User: An arginine sits on a loop at the edge of the binding site on my target, an Imm33-like domain-containing protein from Mycobacteriales. How does my nanobody meet it?

Target: MWYQREVADSVGLAAELDFPRYDQYAMTCERFASADTVLMHRYAHEEDQSGWYIGYPGDDHDHDEAQLHHAYLYELAVAKPAIIGFLALPPDCSVLVGGGAPLVVRHREPLPVREGSLLATMFGDDQTP

Starting nanobody: QVQLVESGGGLVQAGGSLRLSCAASGRSISYDIMAWFRQAPGKEREFVAAVDLLDITNYADSVKGRFTISRDNAKNTVFLQMNSLKPEDTAVYYCAAAPLTPISRRSSKYDYWGQGTQVTVSS

Predicted starting complex, target first:
């Protein structure tokens, strides 16, 4: 909760926190575990679903229902702890996590990392969100 | 909020090459999934290729090895290089954009579309 708030504050979204329960489902793909960079995207969600897709950014397979499966958020968080800070971001957020400073995009625009924030401190002066 | 305009279509003989361009205006497409679709007369619109901001690509099986999608963010433009063209490649080619989500081959996942450019491959 504190960490997720500080991450959201780093990109100006602290007023829009949307905390999921870890026993909610997210959609993932079979390449999640082996991915160096993970794409997170939060769809509009109903009360029993987190709204999150968390998986490989893309490849030559179709990301329809036949290629995706459900997992509990806690399972994905244990497997890749780097996603935890972003799980309270609101719908229509996308995050690229892994391989350096994270990129947060909302409404198709990158969100700048606020100077002096947690993410700025963790990743230094990286100008690429 | 973004306008997409395709160019570079035309008439070409089988075995030839064309390069399509998709110029975007109104906002940056650097953080979008960009794709090409095509539609031949009397057929459904079909997926051709897509690319994300990491340059991860996805191609329809019928064009793999012959077509290359690329993007130039400084020019806000996406390209489709088409080599070894066949008469069955004859179609109107459309550029499309989607939010930063998993790449999809389904046209319903793309919410901005260009007007299309005609490619005709003669035998």
């Amino acid at each position: 909760m504190w960490y997720q708030r500080e991450v959201a504050d780093s990109v100006g979204l602290a007023a829009e926190l949307d905390f999921p329960r870890y026993d909610q489902y997210a959609m993932t793909c079979e390449r999640f575990a082996s991915a160096d960079t993970v794409l997170m995207h939060r769809y509009a969600h109903e009360e029993d679903q987190s709204g999150w897709y968390i998986g490989y950014p893309g490849d030559d397979h179709d990301h329809d229902e036949a290629q995706l499966h459900h997992a509990y958020l806690y399972e994905l968080a244990v497997a890749k702890p780097a996603i935890i800070g972003f799980l309270a971001l609101p719908p229509d957020c996308s995050v690229l996590v892994g391989g350096g400073a994270p990129l947060v995009v909302r409404h198709r625009e990158p969100l700048p990392v606020r100077e002096g924030s947690l993410l700025a401190t963790m990743f230094g002066d990286d100008q690429t969100p | 909020q973004v306008q997409l305009v395709e160019s570079g279509g035309g008439l070409v003989q089988a075995g030839g090459s064309l390069r399509l361009s998709c110029a975007a205006s109104g906002r940056s497409i650097s953080y979008d999934i960009m794709a090409w679709f095509r539609q031949a007369p009397g057929k459904e619109r079909e997926f051709v290729a897509a690319v994300d901001l990491l340059d991860i690509t996805n191609y329809a099986d019928s064009v793999k090895g012959r077509f290359t999608i690329s993007r130039d963010n400084a020019k806000n433009t996406v390209f489709l290089q088409m080599n070894s063209l066949k008469p069955e490649d004859t179609a109107v080619y459309y550029c499309a954009a989607a939010p930063l989500t998993p790449i999809s081959r389904r046209s319903s996942k793309y919410d901005y579309w260009g007007q299309g450019t005609q490619v005709t491959v003669s035998s």

Reply: That arginine is target R108, which forms salt bridges with binder D32 and D111. Nearby, binder Y31 and L100 rest on nonpolar strand residues, while CDR2 reaches the acidic loop around target D59. Numbering is sequential along each chain, with no antibody scheme. All structures and effects here come from computational prediction, not measurement.

User: Is binding diminished in the D32S+L53G mutant?

Reply: Yes, greatly, the prediction says, and no reliable pose emerges. Serine cannot keep CDR1's salt bridge to target R108, and glycine removes the CDR2 side chain lying against target L96. Either loss could be responsible.

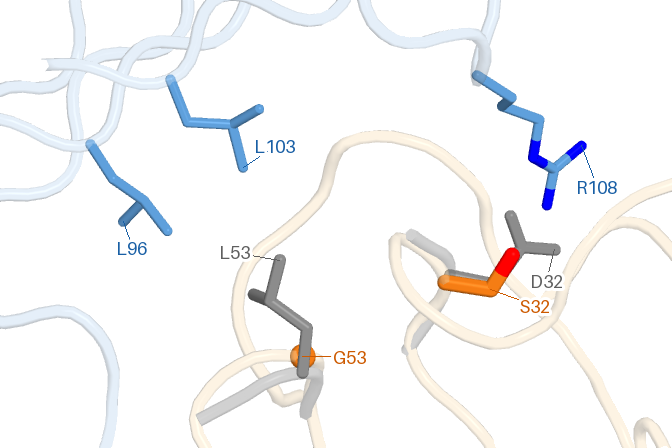
D32S+L53G overlaid on the earlier pose near target L96, L103 and R108, with old side chains gray, new ones orange and target residues blue. Here and below, any dashes link polar atoms that lie close in one sampled model; the text goes by what most predictions agree on, which may be fewer bonds.

User: Would I56V+P99D hurt how this binder sticks?

Reply: Yes, it's predicted to hurt badly, leaving the binding mode uncertain. In the baseline, binder I56 lies against target P57 and G58, and binder P99 against target R108. Aspartate might seem to suit an arginine, but losing proline's rigidity could unsettle CDR3.

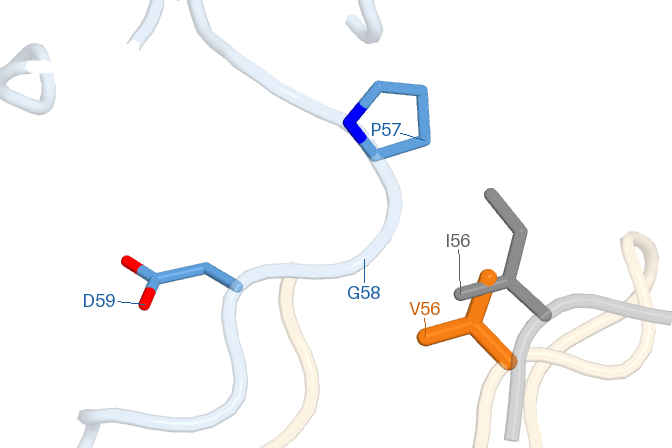
I56V beside target P57, G58 and D59.

User: Would ordering Y31F+T57K give me a better binder?

Reply: No, a worse one is expected. Phenylalanine keeps the tyrosine's packing on target L103, V105 and P110, and lysine, like threonine, only grazes target D59. The contacts don't explain the drop.

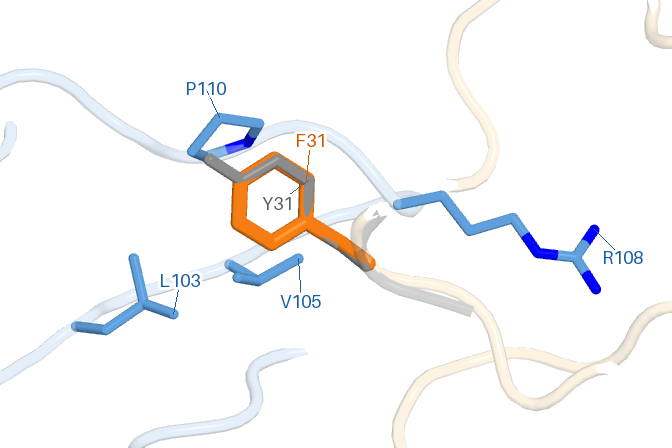
Y31F among target L103, V105, R108 and P110.

User: In which direction does S28T push binding?

Reply: Nowhere much, as modelled. Neither residue holds a steady contact from this CDR1 position, though binder Y31 loses touch with target V105. The baseline stays.

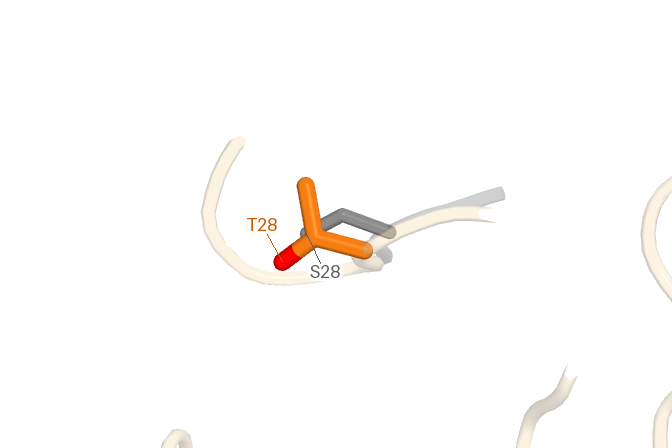
S28T, with no target residue close enough to draw.

User: Does L53P+I103L leave affinity intact?

Reply: Predicted affinity actually increases, making this the new baseline. Proline at binder 53 only brushes target L96, where leucine packed. In CDR3, isoleucine skimmed target P57 and H63, whereas leucine makes a backbone-to-backbone hydrogen bond with target H61. Binder P102 also gains target H41 and Y43, although binder R27 and A98 let go of target R108. CDR3 may sit better, but neither edit can take the credit alone.

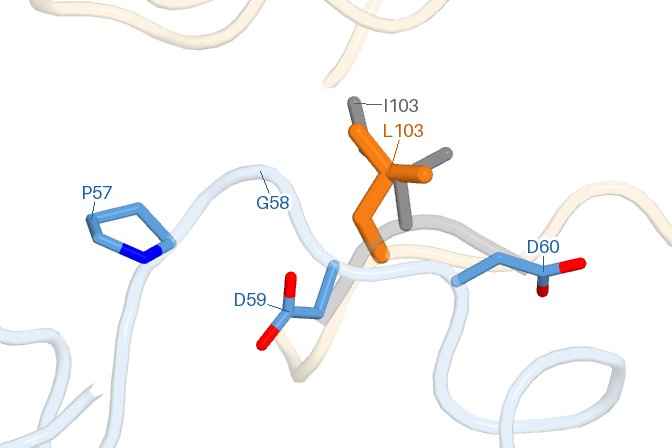
I103L near target P57, G58, D59 and D60.

User: What's the effect of Y31L+L100T?

Reply: Negative, strongly so in the prediction, with no dependable pose. Binder L100 normally nestles among target L39, S94, L96 and V105. Threonine is shorter and more polar, and leucine at 31 lacks the ring that covers target L103, V105 and P110, so both nonpolar patches probably suffer.

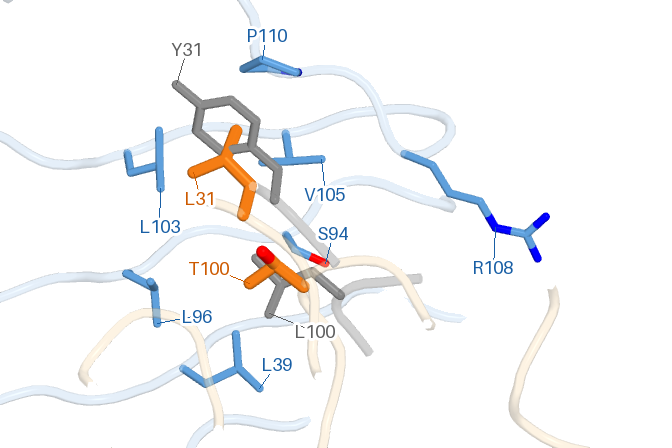
Y31L+L100T with target L39, S94, L96, L103, V105 and P110.

User: Is binding diminished in the D111S mutant?

Reply: Yes, predicted binding is diminished. This CDR3 position trades its salt bridge with target R108 for a hydrogen bond, and binder D32 loses its bridge too. That suggests the negative charge matters here, beyond simple polarity.

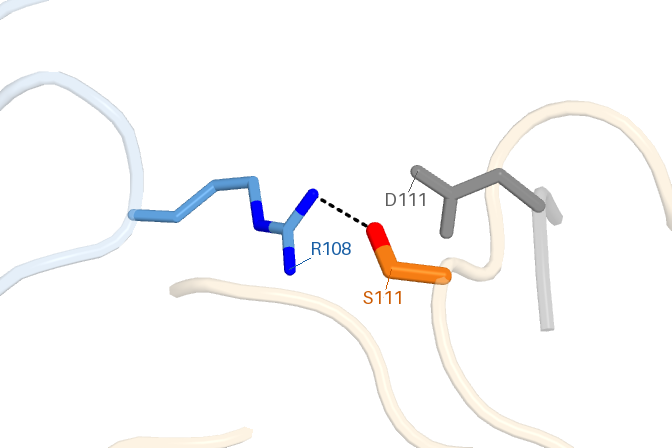
D111S next to target R108.

User: Would S30G+L54K hurt?

Reply: No, it should help, going by the prediction, and both edits join the baseline. Binder 30 has no steady contact before or after. Lysine at 54 keeps leucine's packing on target L96 and adds a hydrogen bond to the backbone of target A101, a plausible use of its long stem and polar tip. Binder P53 gains target L103, while binder R105 loses a salt bridge to target D60. Glycine may contribute too.

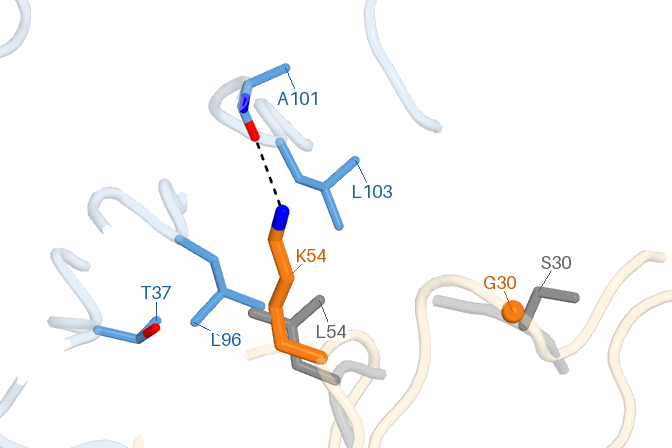
S30G+L54K with target T37, L96, A101 and L103.

User: Would ordering R106L+D111R give me a better binder?

Reply: No, a far worse one is predicted, without a trustworthy pose. Both CDR3 residues form salt bridges in the baseline, R106 with target D62 and D111 with target R108. Leucine cannot pair that way, and arginine at 111 would presumably repel target R108.

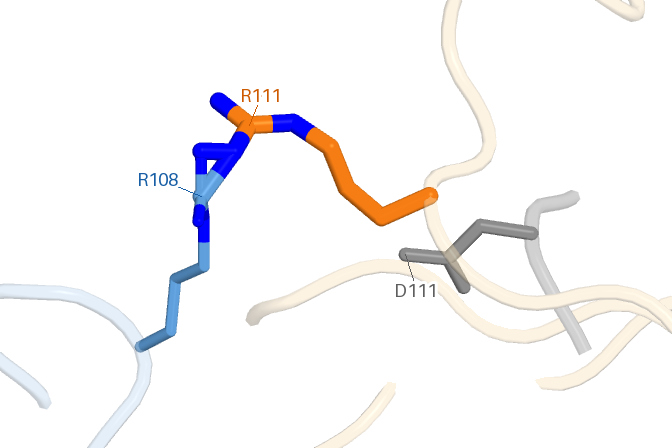
D111R beside target R108.

User: In which direction does R27K+T57I push binding?

Reply: Computed binding stays about put, and so does the baseline. Lysine gives up arginine's packing on target R108 but keeps a like charge near it. Binder 57 just grazes target G58 either way. Both positions look peripheral.

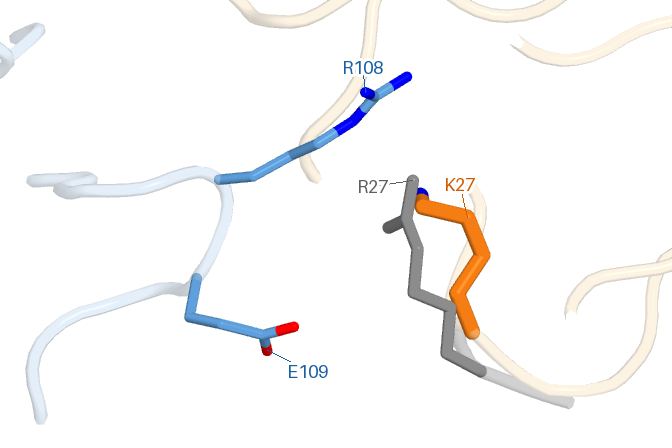
R27K near target R108 and E109.

User: Does T101W leave affinity intact?

Reply: Yes, predicted affinity is about the same. Threonine touches target H41, and tryptophan reaches target Y43 as well. CDR3 gains other contacts, but binder R27 and D32 stop packing on target R108, perhaps offsetting them. The baseline keeps threonine.

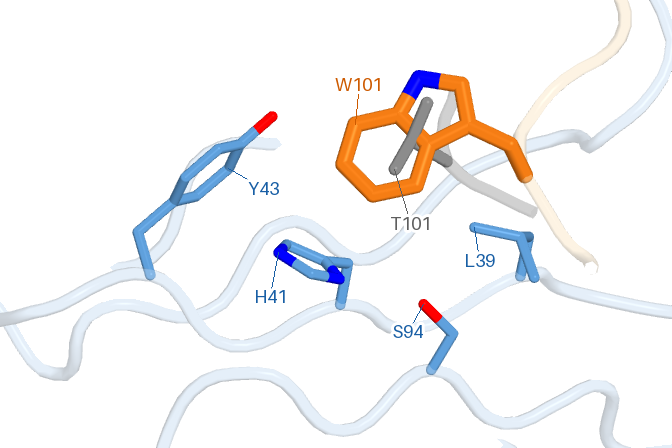
T101W with target L39, H41, Y43 and S94.

User: What's the effect of I56V+L100F?

Reply: Negative, by a large computed margin. Valine keeps target P57 but loses isoleucine's reach to target T37 and Y56. Phenylalanine retains most of leucine's contacts, including its backbone hydrogen bond to target S94, but loses target L96. Binder P53 also comes off target L96 and L103. The shorter valine or the bulkier ring may spoil the fit.

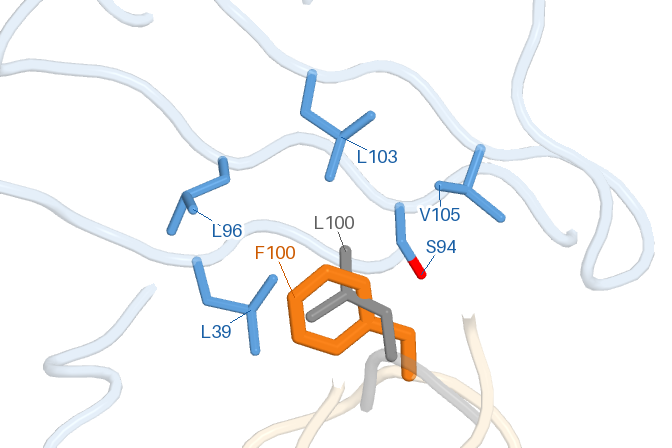
L100F among target L39, S94, L96, L103 and V105.

User: Is binding diminished in the P99F+Y112F mutant?

Reply: Yes, sharply, as modelled, and no convincing pose remains. Both original side chains lean on target R108. One edit swaps a compact, rigid proline for a large ring, and the other removes just a hydroxyl. The first looks more disruptive, but that is an inference.

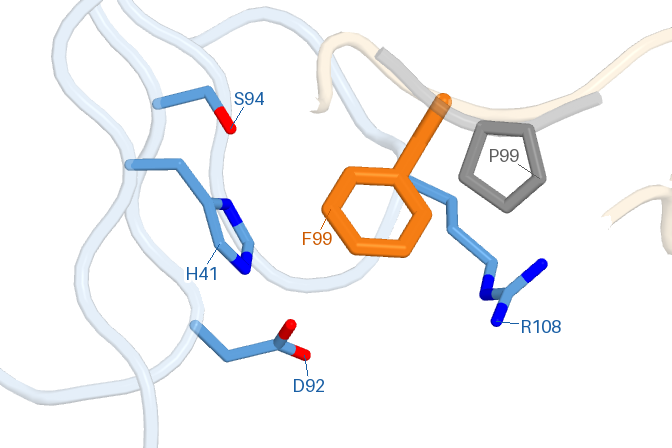
P99F near target H41, D92, S94 and R108.

User: Would N58H+R105S hurt?

Reply: Yes, it's expected to hurt a lot. Binder N58 hydrogen-bonds to the backbone of target G58, and histidine shifts that bond to target D59. Binder R105 lies against target D60 and bonds to it through the backbone, while serine holds no steady contact. Removing a positive charge beside this acidic loop may be costly, even though binder R106 gains a salt bridge to target D64.

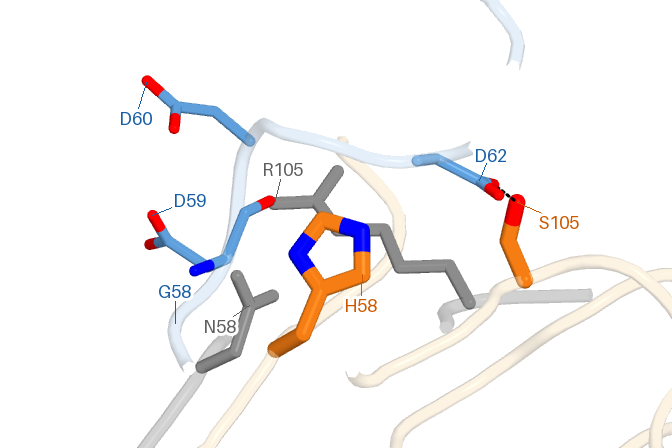
N58H+R105S beside target G58, D59, D60 and D62.

User: Would ordering P102L+L103R give me a better binder?

Reply: No, a much worse one, by prediction. Binder P102 fits among target L39, H41, Y43, Y53 and H61. Leucine loses target H41, Y43 and H61 and moves toward target I54, G55 and H63. Arginine at binder 103 switches its backbone pairing from target H61 to H63. CDR3 seems to settle differently, and the new contacts apparently don't compensate.

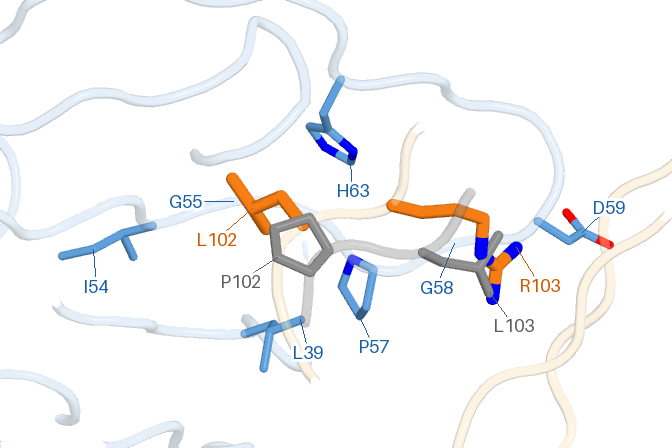
P102L+L103R with target L39, I54, G55 and H63.

User: In which direction does L100Y+D111F push binding?

Reply: Steeply downward in the prediction, with the pose unresolved. Tyrosine may be too bulky for leucine's place among target L39, L96 and V105, and phenylalanine cannot form a salt bridge with target R108.

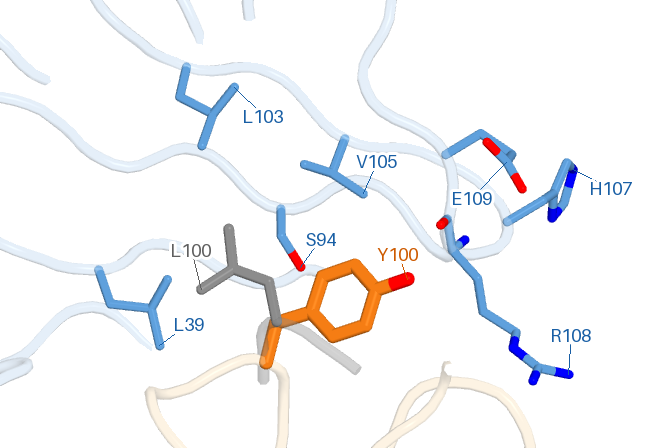
L100Y near target L39, S94, V105 and R108.

User: Does P53A+T101A leave affinity intact?

Reply: No, predicted affinity drops heavily. Binder P53 packs against target L96 and L103, whereas alanine hardly reaches L96. Alanine at binder 101 loses target H41 and only skims target L39 and S94. Shrinking both side chains probably leaves the interface underfilled.

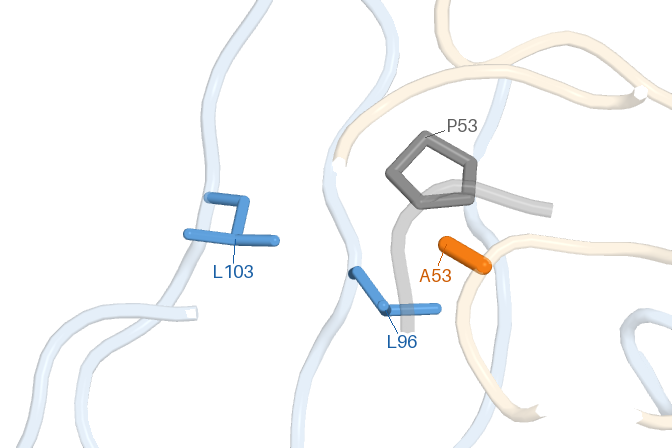
P53A beside target L96 and L103.

User: What's the effect of K109E?

Reply: Positive, as computed, so it enters the baseline. Lysine at this CDR3 position scarcely meets target D62, while glutamate hydrogen-bonds through its backbone to target R108. Binder L100 gains target V95 and binder R105 regains its salt bridge with target D60, though binder R27 and D32 no longer pack on target R108. Since the new bond uses backbone, the charge reversal may act by repositioning the loop.

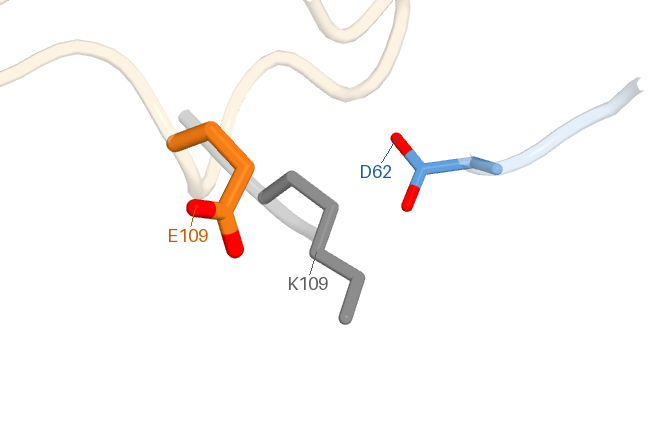
K109E with target D62.

User: Which design comes out best, and what does this target want?

Reply: The best carries S30G+L53P+L54K+I103L+K109E. It is predicted to bind far better than the start, with a confidently modelled interface.

Final nanobody: QVQLVESGGGLVQAGGSLRLSCAASGRSIGYDIMAWFRQAPGKEREFVAAVDPKDITNYADSVKGRFTISRDNAKNTVFLQMNSLKPEDTAVYYCAAAPLTPLSRRSSEYDYWGQGTQVTVSS

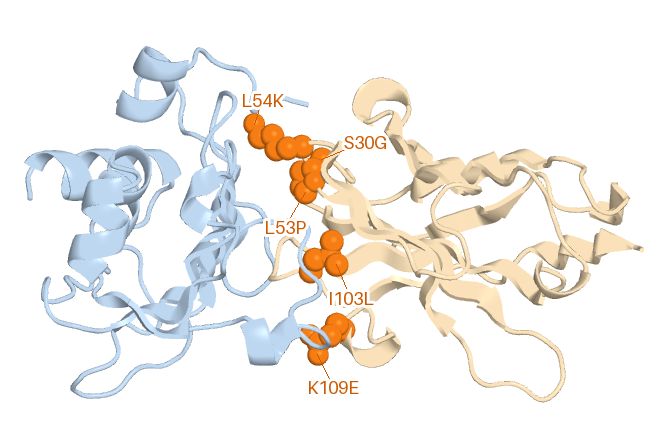
The final complex, target pale blue and binder pale orange, with side chains that differ from the start as orange spheres.

The predictions favor nonpolar cover for the target's strands: leucine at binder 100 against target L39, L96 and V105, proline at 102 by target H41, and tyrosine at 31 over target L103 and P110. In CDR2, they favor proline at 53 and lysine at 54 around target L96, with isoleucine at 56 on target P57.

They also favor matched charges, with aspartate at binder 111 facing target R108, glutamate at 109, and arginines at 105 and 106 facing target D60 and D62. Leucine at binder 103 pairs its backbone with target H61.

Binder 27 and 28 tolerate conservative swaps, and 101 accepts a larger ring. The predictions argue against removing the charge at 111, resizing L100, or replacing the prolines at 53, 99 and 102, although the evidence on L100 and the prolines comes entirely from paired edits.